Designing a minibinder for a Pseudomonadota cyclase

The target is a cyclase from Pseudomonadota: MPVRFVDLSMPITADHFRWSTPREVSGDYSDAKPFRVTRLSLSCHSFTHVDSRAHMLPDGRTIDQTDLSDVAGTAFVANLRDVTPNEALDARRIDAALEGYGSEGIILLSTAWDTQRSWKSPAYWRDSPYITRDGAEALARHSPRAVAFDFPQDYTIRQSLDGIVPPIGEHVTHDVLLRRGVTLIEYLVGTAALEGPRTFLCAIPIKVEGADGAPARVVAFEGRQFTGATAEHLVTASPSS

The starting binder is: MTDDEIVRALHEFGYALNIQAYHKAKREVRYAEERGDPEEVEWARANLESAARIARDHKEEYLS

Backbone model:
């Protein structure tokens, strides 16, 4: 398999029902205003983005303080592509998906949910699979640096869409993972293109001073040497020069 | 540049990130100990053990 580049990011659109993203465009290619310049306003927790602990903890680190090692590195691609709508992903389900996980710093949960529902539609959010508390604990037991999700991973998204504010503990991946120092990389799309079981992931958020999260262009690099060794000793040396 | 050379460079970069994560985790243990919350210290120490294991295992798997 040749090295290839996979874009795992939602485009930031103007008309998503969840997020107001107003745009102001100046410039019209005229002699007086020759350059088109766009100004954009968006939530730091909209579209494909990274959370920091400041999202839930008053003294938590802000997104501009995110270490690169929390958002880039080798990722294990956990295959959950057989999920069904509204499925509760409990500890047993998570443990099965982590079969073959070694000690990669990033766990990427690939449900390919965006192949079953459009992320532009309310059904993507209301019918999503979700992580249970014991499922979040199953992830936490590995102490990864980050977990990446291609689905709205907490049940509470349903309540948020209805304007209800549930107790913080019901946001189980925030309460179990983010609280304990595990970075959340949220709302990936296109993970069905990943062949796995391993990739190099880059989910570097834009550096918004003092913020609690920020959008990221999330990309993955795949190649034969990222899939791991079936014979345990796959050591690929560069050709001698 | 060959594909094998590109992948090797990414593994070298990944190892550098794992080492940075280890040093970050050591700082986080120190900070948690200064704040004195037993749960924070427990979590920080687990994260440090994980960072050390990840760095060691990555080097053995990809760079040995």
């Amino acid at each position: 398999m040749p090295v290839r580049f996979v874009d795992l990011s939602m485009p930031i659109t103007a008309d998503h029902f969840r997020w107001s993203t107003p745009r102001e465009v100046s410039g019209d290619y005229s002699d007086a205003k020759p350059f088109r310049v766009t100004r954009l306003s968006l939530s730091c927790h909209s579209f494909t983005h990274v959370d920091s602990r400041a999202h839930m903890l008053p003294d938590g680190r802000t997104i501009d303080q995110t270490d690169l090692s929390d958002v880039a590195g080798t990722a294990f691609v956990a295959n959950l592509r057989d999920v069904t709508p509204n499925e509760a992903l409990d500890a047993r389900r998570i443990d099965a998906a982590l079969e073959g996980y070694g000690s990669e710093g990033i766990i990427l949960l690939s449900t390919a949910w965006d192949t079953q529902r459009s992320w532009k539609s309310p059904a993507y959010w209301r019918d999503s699979p979700y992580i249970t508390r014991d499922g979040a604990e199953a992830l936490a037991r590995h102490s990864p640096r980050a977990v990446a999700f291609d689905f709205p991973q907490d049940y509470t998204i349903r309540q948020s869409l209805d304007g209800i504010v549930p107790p913080i503990g019901e946001h189980v991946t925030h309460d179990v993972l983010l609280r304990r120092g595990v970075t959340l990389i949220e709302y990936l799309v296109g993970t069905a293109a990943l062949e796995g079981p391993r990739t190099f992931l880059c989910a570097i958020p834009i550096k918004v001073e003092g913020a609690d999260g920020a959008p990221a262009r999330v990309v993955a690099f795949e190649g034969r040497q990222f899939t791991g060794a079936t014979a345990e000793h796959l050591v690929t040396a560069s050709p001698s020069s | 540049m060959t594909d094998d050379e590109i992948v090797r460079a990414l593994h070298e970069f990944g190892y550098a990130l794992n080492i940075q994560a280890y040093h970050k985790a050591k700082r986080e243990v120190r900070y948690a100990e200064e704040r004195g919350d037993p749960e924070e210290v427990e979590w920080a120490r687990a994260n440090l053990e994980s960072a050390a294991r990840i760095a060691r295992d990555h080097k053995e798997e990809y760079l040995s």

All structures and binding effects here are computed predictions, not experimental findings.

The first round combines D4T, H58E and Y62F. Binder Asp4 forms a salt bridge with target Arg224, while binder His58 and Tyr62 graze the target around Thr74. Is this variant an improvement on the start? No, it is predicted to be a big step backward. It finds no reliable binding position, and the blame cannot be pinned on one swap. The starting design remains the current lead.

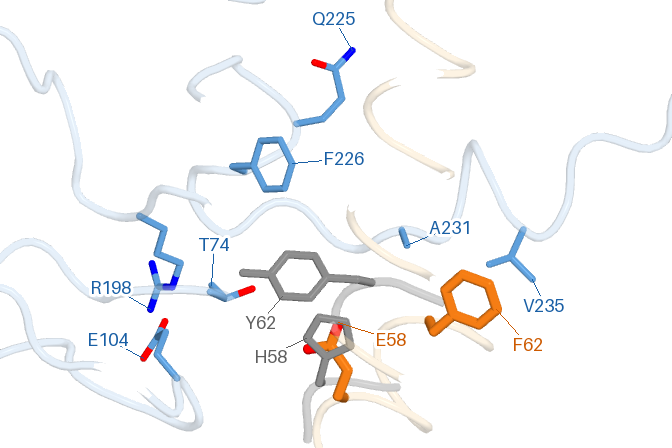
Y62F and H58E near target Thr74, Arg198 and Phe226, with old side chains in gray, new ones in orange and target residues in blue. Dashes in these pictures mark polar contacts in a single prediction; the discussion ignores those that don't recur across predictions.

E28K reverses the charge of a binder glutamate at the edge of target Arg61. Briefly, what does that do to binding? The model says it impairs it. The binder shifts, and its Leu10 loses target Phe226. The new lysine sits close to Arg61, so repulsion between positive charges is the likely cause.

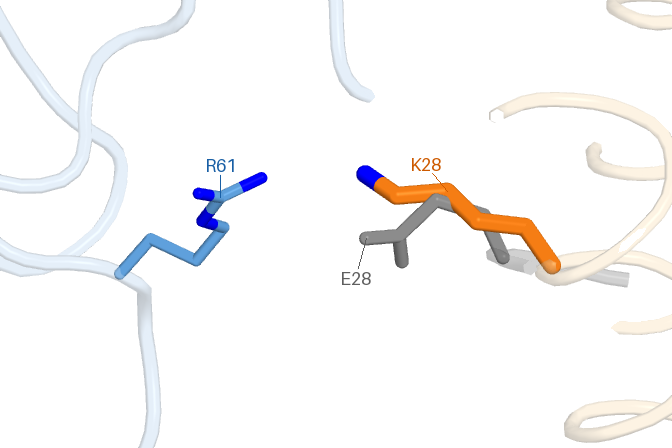
E28K beside target Arg61.

Binder Trp43, on the second helix, rests against target Arg179 and Arg180. Is W43R bad news for binding? Yes, very bad news in the prediction, with no dependable docking. A broad aromatic ring stacks well against arginines, whereas another arginine probably repels them.

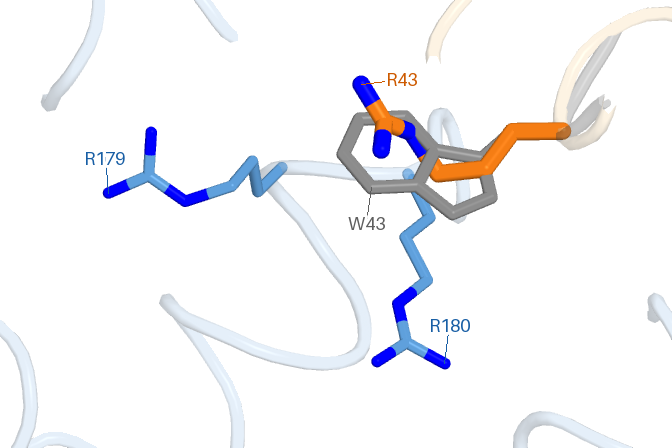
W43R near target Arg179 and Arg180, with the variant overlaid on the earlier pose.

Next come D4S, D57E and H58N. Binder Asp4 pairs with target Arg224, Asp57 hydrogen-bonds to target Ser103, and His58 skims target Thr74. Do these swaps beat the current lead? No, the computed result is a step backward. Ser4 has no salt bridge, and Glu57 touches Ser103 without the hydrogen bond. Asn58 bonds to the Ser103 backbone and binder Gln20 gains target Ser69, but apparently these do not make up for the losses.

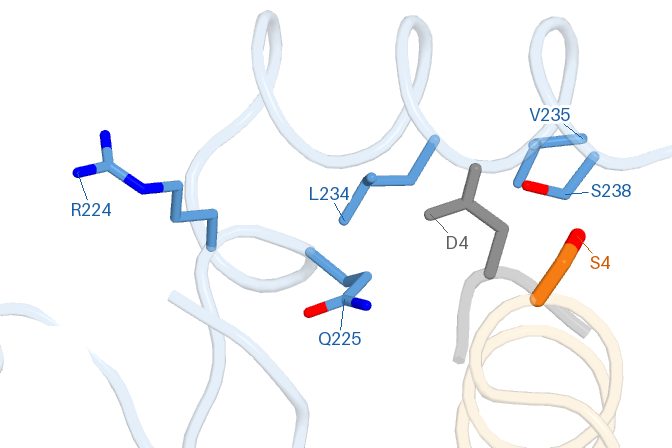
D4S with target Arg224, Gln225 and Leu234.

W43V replaces the binder ring that lies against target Arg179 and Arg180 with a small branched side chain. The effect on binding? It is predicted to impair it severely, leaving no trustworthy complex. Valine is uncharged, so both swaps here point to the loss of tryptophan's large, flat surface.

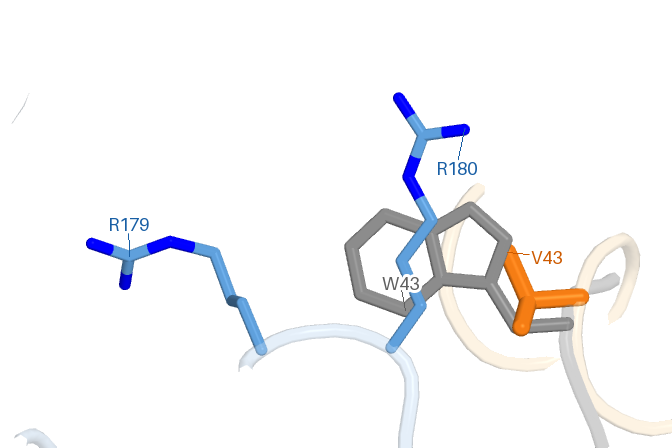
W43V near target Arg179 and Arg180.

Binder Lys24 touches target Asp67 and makes a salt bridge with Asp70, though it also lies near the positive Arg61. Is K24H bad news? Yes, predicted binding falls. His24 and binder Gln20 both hydrogen-bond to Asp67, but the Asp70 bridge is gone, as is binder Asp4's bridge. A shorter, mostly neutral histidine seems a poor substitute beside these acids.

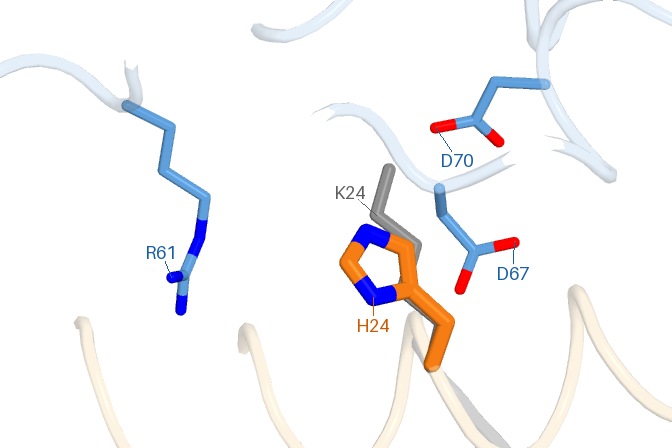
K24H among target Arg61, Asp67 and Asp70.

G14M, L17H and A46Q arrive together. Binder Leu17 nestles against target Leu68, Ser69 and Ala72, while Gly14 and Ala46 just reach target Phe200 and Ser143, respectively. Is this an improvement? No, the model sees a large step backward and cannot place the binder with confidence. Crowding where small residues stood, or polarity in the leucine's spot, could be responsible.

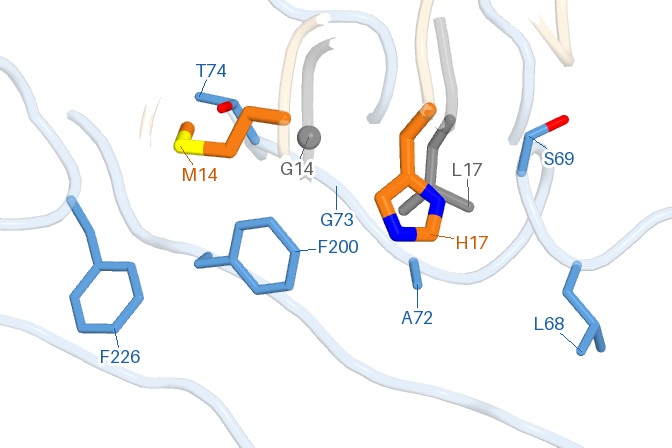
L17H and G14M near target Leu68, Ser69, Ala72 and Phe200.

The next round tries I6W, N18Q and Q20D. Binder Ile6 brushes target Val3, Asn18 hydrogen-bonds to target Arg145, and Gln20 lightly meets target Ser69. In short, how does binding fare? It is expected to suffer badly. No convincing complex emerges, so the contacts cannot show whether added bulk, added length or the new charge is at fault.

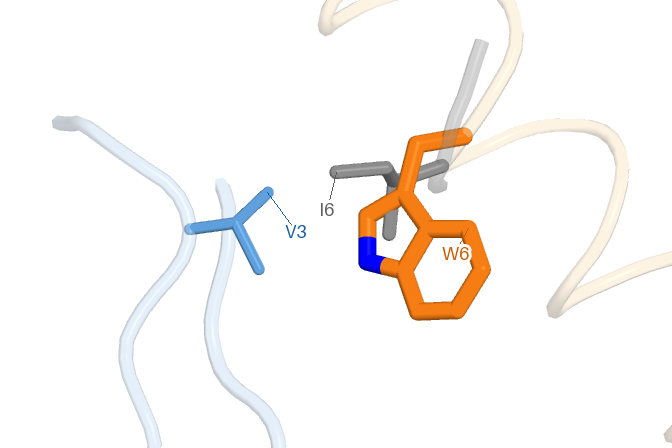
I6W near target Val3, with the variant superimposed on the earlier pose.

I6R, E28F and E61M alter binder residues with only glancing contacts: Ile6 with target Val3, Glu28 with target Arg61, and Glu61 with target Gly228 and Glu232. Might this be bad news? Yes, the prediction is weaker binding. Binder Arg6 and Met61 find no lasting partner, and Phe28 only grazes target Arg53. These small contact changes do not explain the decline.

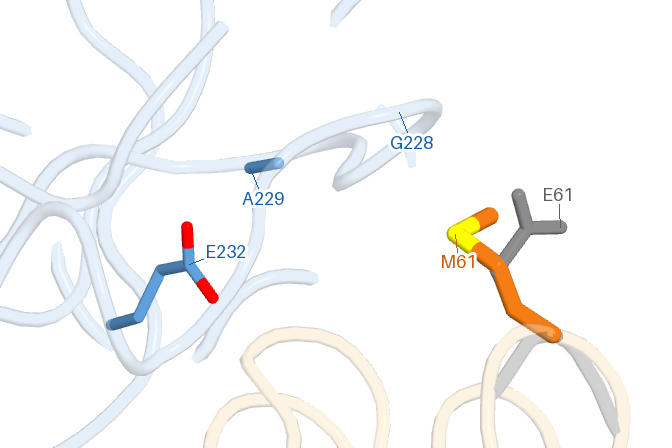
E61M near target Gly228, Ala229 and Glu232.

Y62D stands alone, replacing the binder tyrosine that skims target Thr74, Glu104, Arg198, Gln225 and Phe226. Does it improve on the current lead? No, it is modelled as a major step backward. Asp62 makes no consistent contact, and binder Arg53 loses target Ser103 and His142, although binder Glu61 gains a salt bridge to Arg198. Tyrosine may matter more than its light contacts suggest. Even phenylalanine did poorly here, though alongside other swaps.

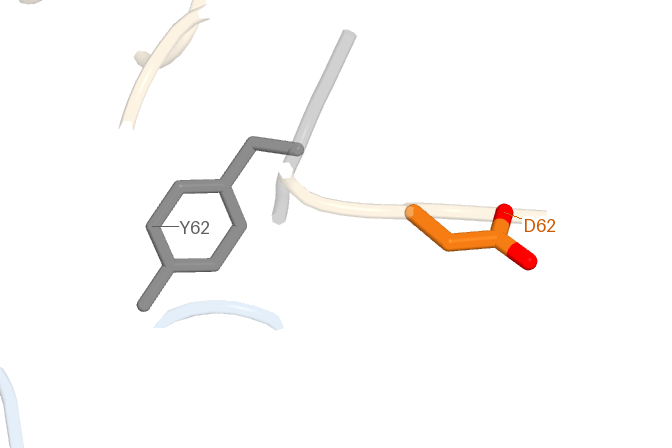
Y62D, with the old binder overlaid on the new pose and no target residue near enough to draw.

Now I6L and R8Q accompany Y62V. Binder Ile6 and Arg8 faintly touch target Val3 and Gln225, respectively, and Tyr62 has its light contacts around target Thr74. The effect on binding? A steep predicted drop. Leu6 settles against Val3, but Gln8 and Val62 hold nothing steadily. The binder moves, and its Asp4 and Arg53 lose partners. Removing Tyr62 is again a suspect, though not isolated here.

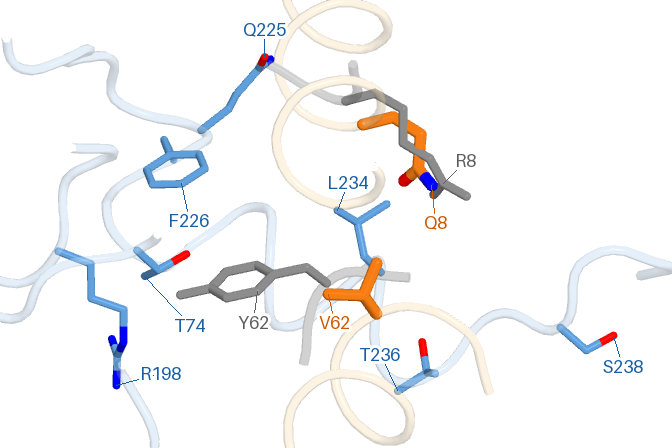
Y62V and R8Q with target Thr74, Arg198, Gln225 and Phe226.

K24R, W43R and E61R put arginines where binder Lys24 pairs with target Asp70, Trp43 lies against target Arg179 and Arg180, and Glu61 grazes target Glu232. Is that bad news? Yes, computed binding is far worse, with no settled position. W43R did as much alone, so we learn little about the other swaps.

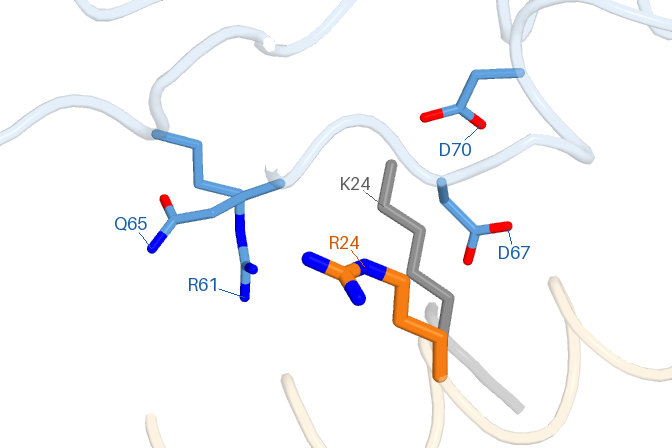
K24R among target Arg61, Gln65, Asp67 and Asp70.

Binder Asn47, one helical turn from Trp43, hydrogen-bonds to the backbone of target Arg180. Is N47F an improvement? Yes, the model predicts better binding. The ring presses against target Ser143, Arg180, Gly181 and Val182, and this wider contact probably outweighs the hydrogen bond. The gain comes even though binder Asp4 loses its salt bridge and binder Arg53 loses target Ser103 and His142, so those contacts look dispensable. The N47F variant becomes the current lead.

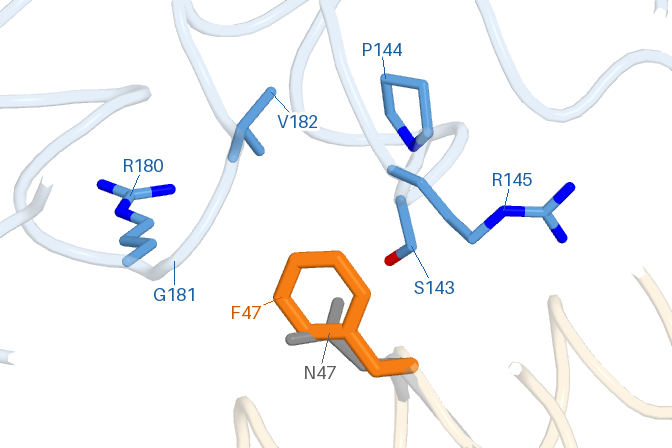
N47F with target Ser143, Arg180, Gly181 and Val182.

On this new lead come D3T, F13Q and R53N. Binder Asp3 leans on target Val3, Phe13 meets target Phe200, and Arg53 now hydrogen-bonds to the backbone of target Gly102. Briefly, what happens to binding? It is predicted to weaken sharply. Thr3 merely grazes target Pro2, Gln13 and Asn53 make no stable contact, and binder Val7 loses target Phe221. Breaking the aromatic pairing is a plausible cause, but the other swaps may contribute.

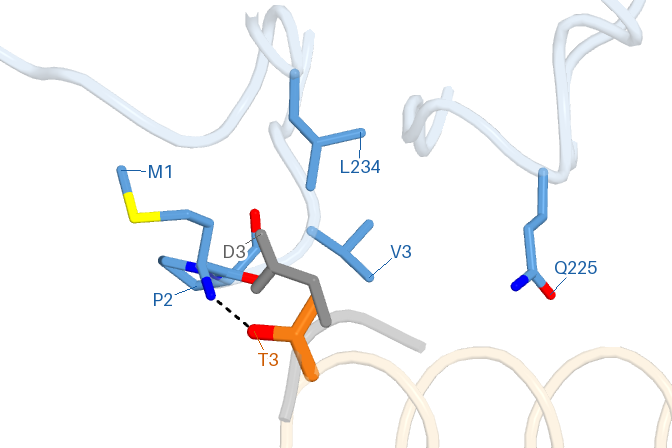
D3T near target Pro2 and Val3.

The next swaps are H11M, I54E and E61Q. In the current lead, binder His11 touches target Phe226, Ile54 touches target Ser103 and Glu104, and Glu61 contacts target Thr230 and Ala231. Is this bad news? No, it's good news for predicted binding. Met11 reaches target Thr74 and Phe200 as well as Phe226. Glu54 lies against Ser103 and Gly105 and forms a salt bridge with target Arg145, while Gln61 has no regular partner. Binder Gln20 gains hydrogen bonds to target Ser69, although binder Val7, Ala21 and Trp43 give up some contact. Fuller hydrophobic packing and the charge pair may both help, but neither is tested alone. All three swaps join N47F in the current lead.

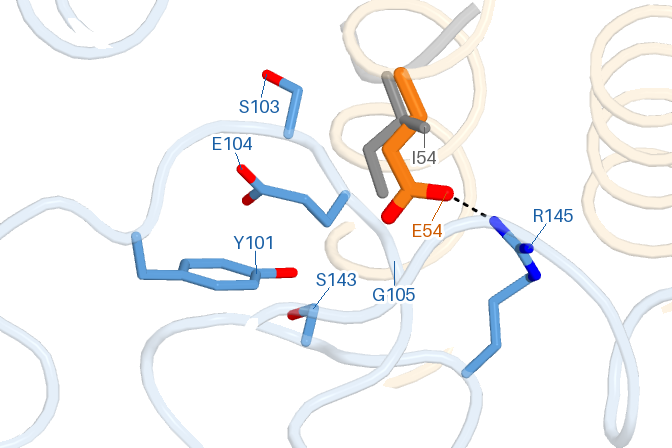
I54E with target Ser103, Glu104, Gly105 and Arg145.

L17N, E28A and E40K follow. Binder Leu17 sits against target Leu68, Ser69 and Ala72, Glu28 now forms a salt bridge with target Arg61, and Glu40 has no persistent contact. Is this variant an improvement? No, it is a large predicted step backward. Asn17 hydrogen-bonds to the backbone of Ser69 and Ala72 but loses Leu68, and neither Ala28 nor Lys40 engages the target. The binder shifts, gaining contacts around target Ser103, Ser143 and Arg145 while its Ile6 and Val7 leave target Phe221. Lost hydrophobic contact and the broken salt bridge are both likely contributors.

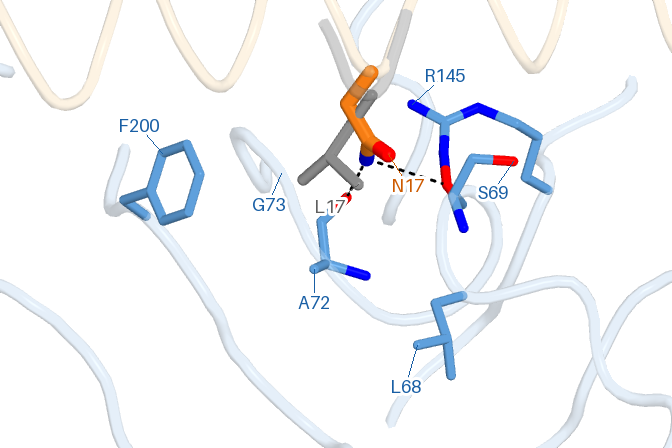
L17N near target Leu68, Ser69 and Ala72.

The best design overall carries H11M, N47F, I54E and E61Q. It is predicted to bind far better than the start, with a confidently modelled interface.

Its sequence is: MTDDEIVRALMEFGYALNIQAYHKAKREVRYAEERGDPEEVEWARAFLESAAREARDHKEQYLS

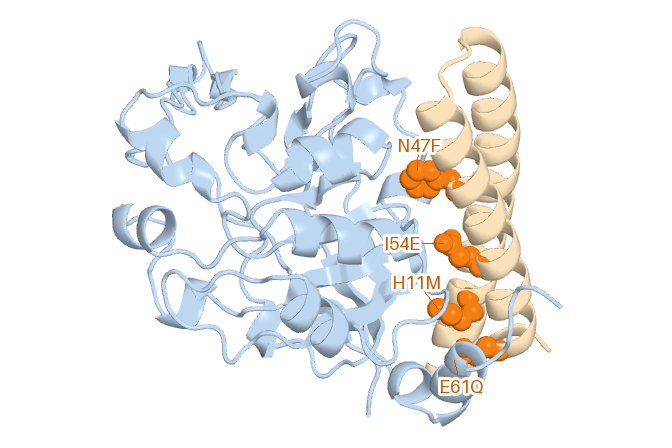
The final complex, with the target in pale blue, the binder in pale orange and the changed side chains as orange spheres.

What does this target want? The predictions favor a hydrophobic face on the binder's first helix, with Ile6, Val7, Leu10, Met11 and Phe13 covering target Phe200, Phe221 and Phe226, and Leu17 against target Leu68 and Ala72. Further along, they favor Gln20 bonding to target Ser69, a positive Lys24 facing target Asp70, and a negative Glu28 facing target Arg61.

On the second helix, the clearest predicted preference is for aromatic rings at binder positions 43 and 47, around target Arg180. The favored design also pairs Glu54 with target Arg145, bonds Asp57 to target Ser103, and keeps Tyr62.

The predictions argue against positive charge at binder positions 28 and 43, a small side chain at 43, histidine at 24 and aspartate at 62. Polar residues at 13 and 17 also look unfavorable, though that evidence comes only from combined swaps.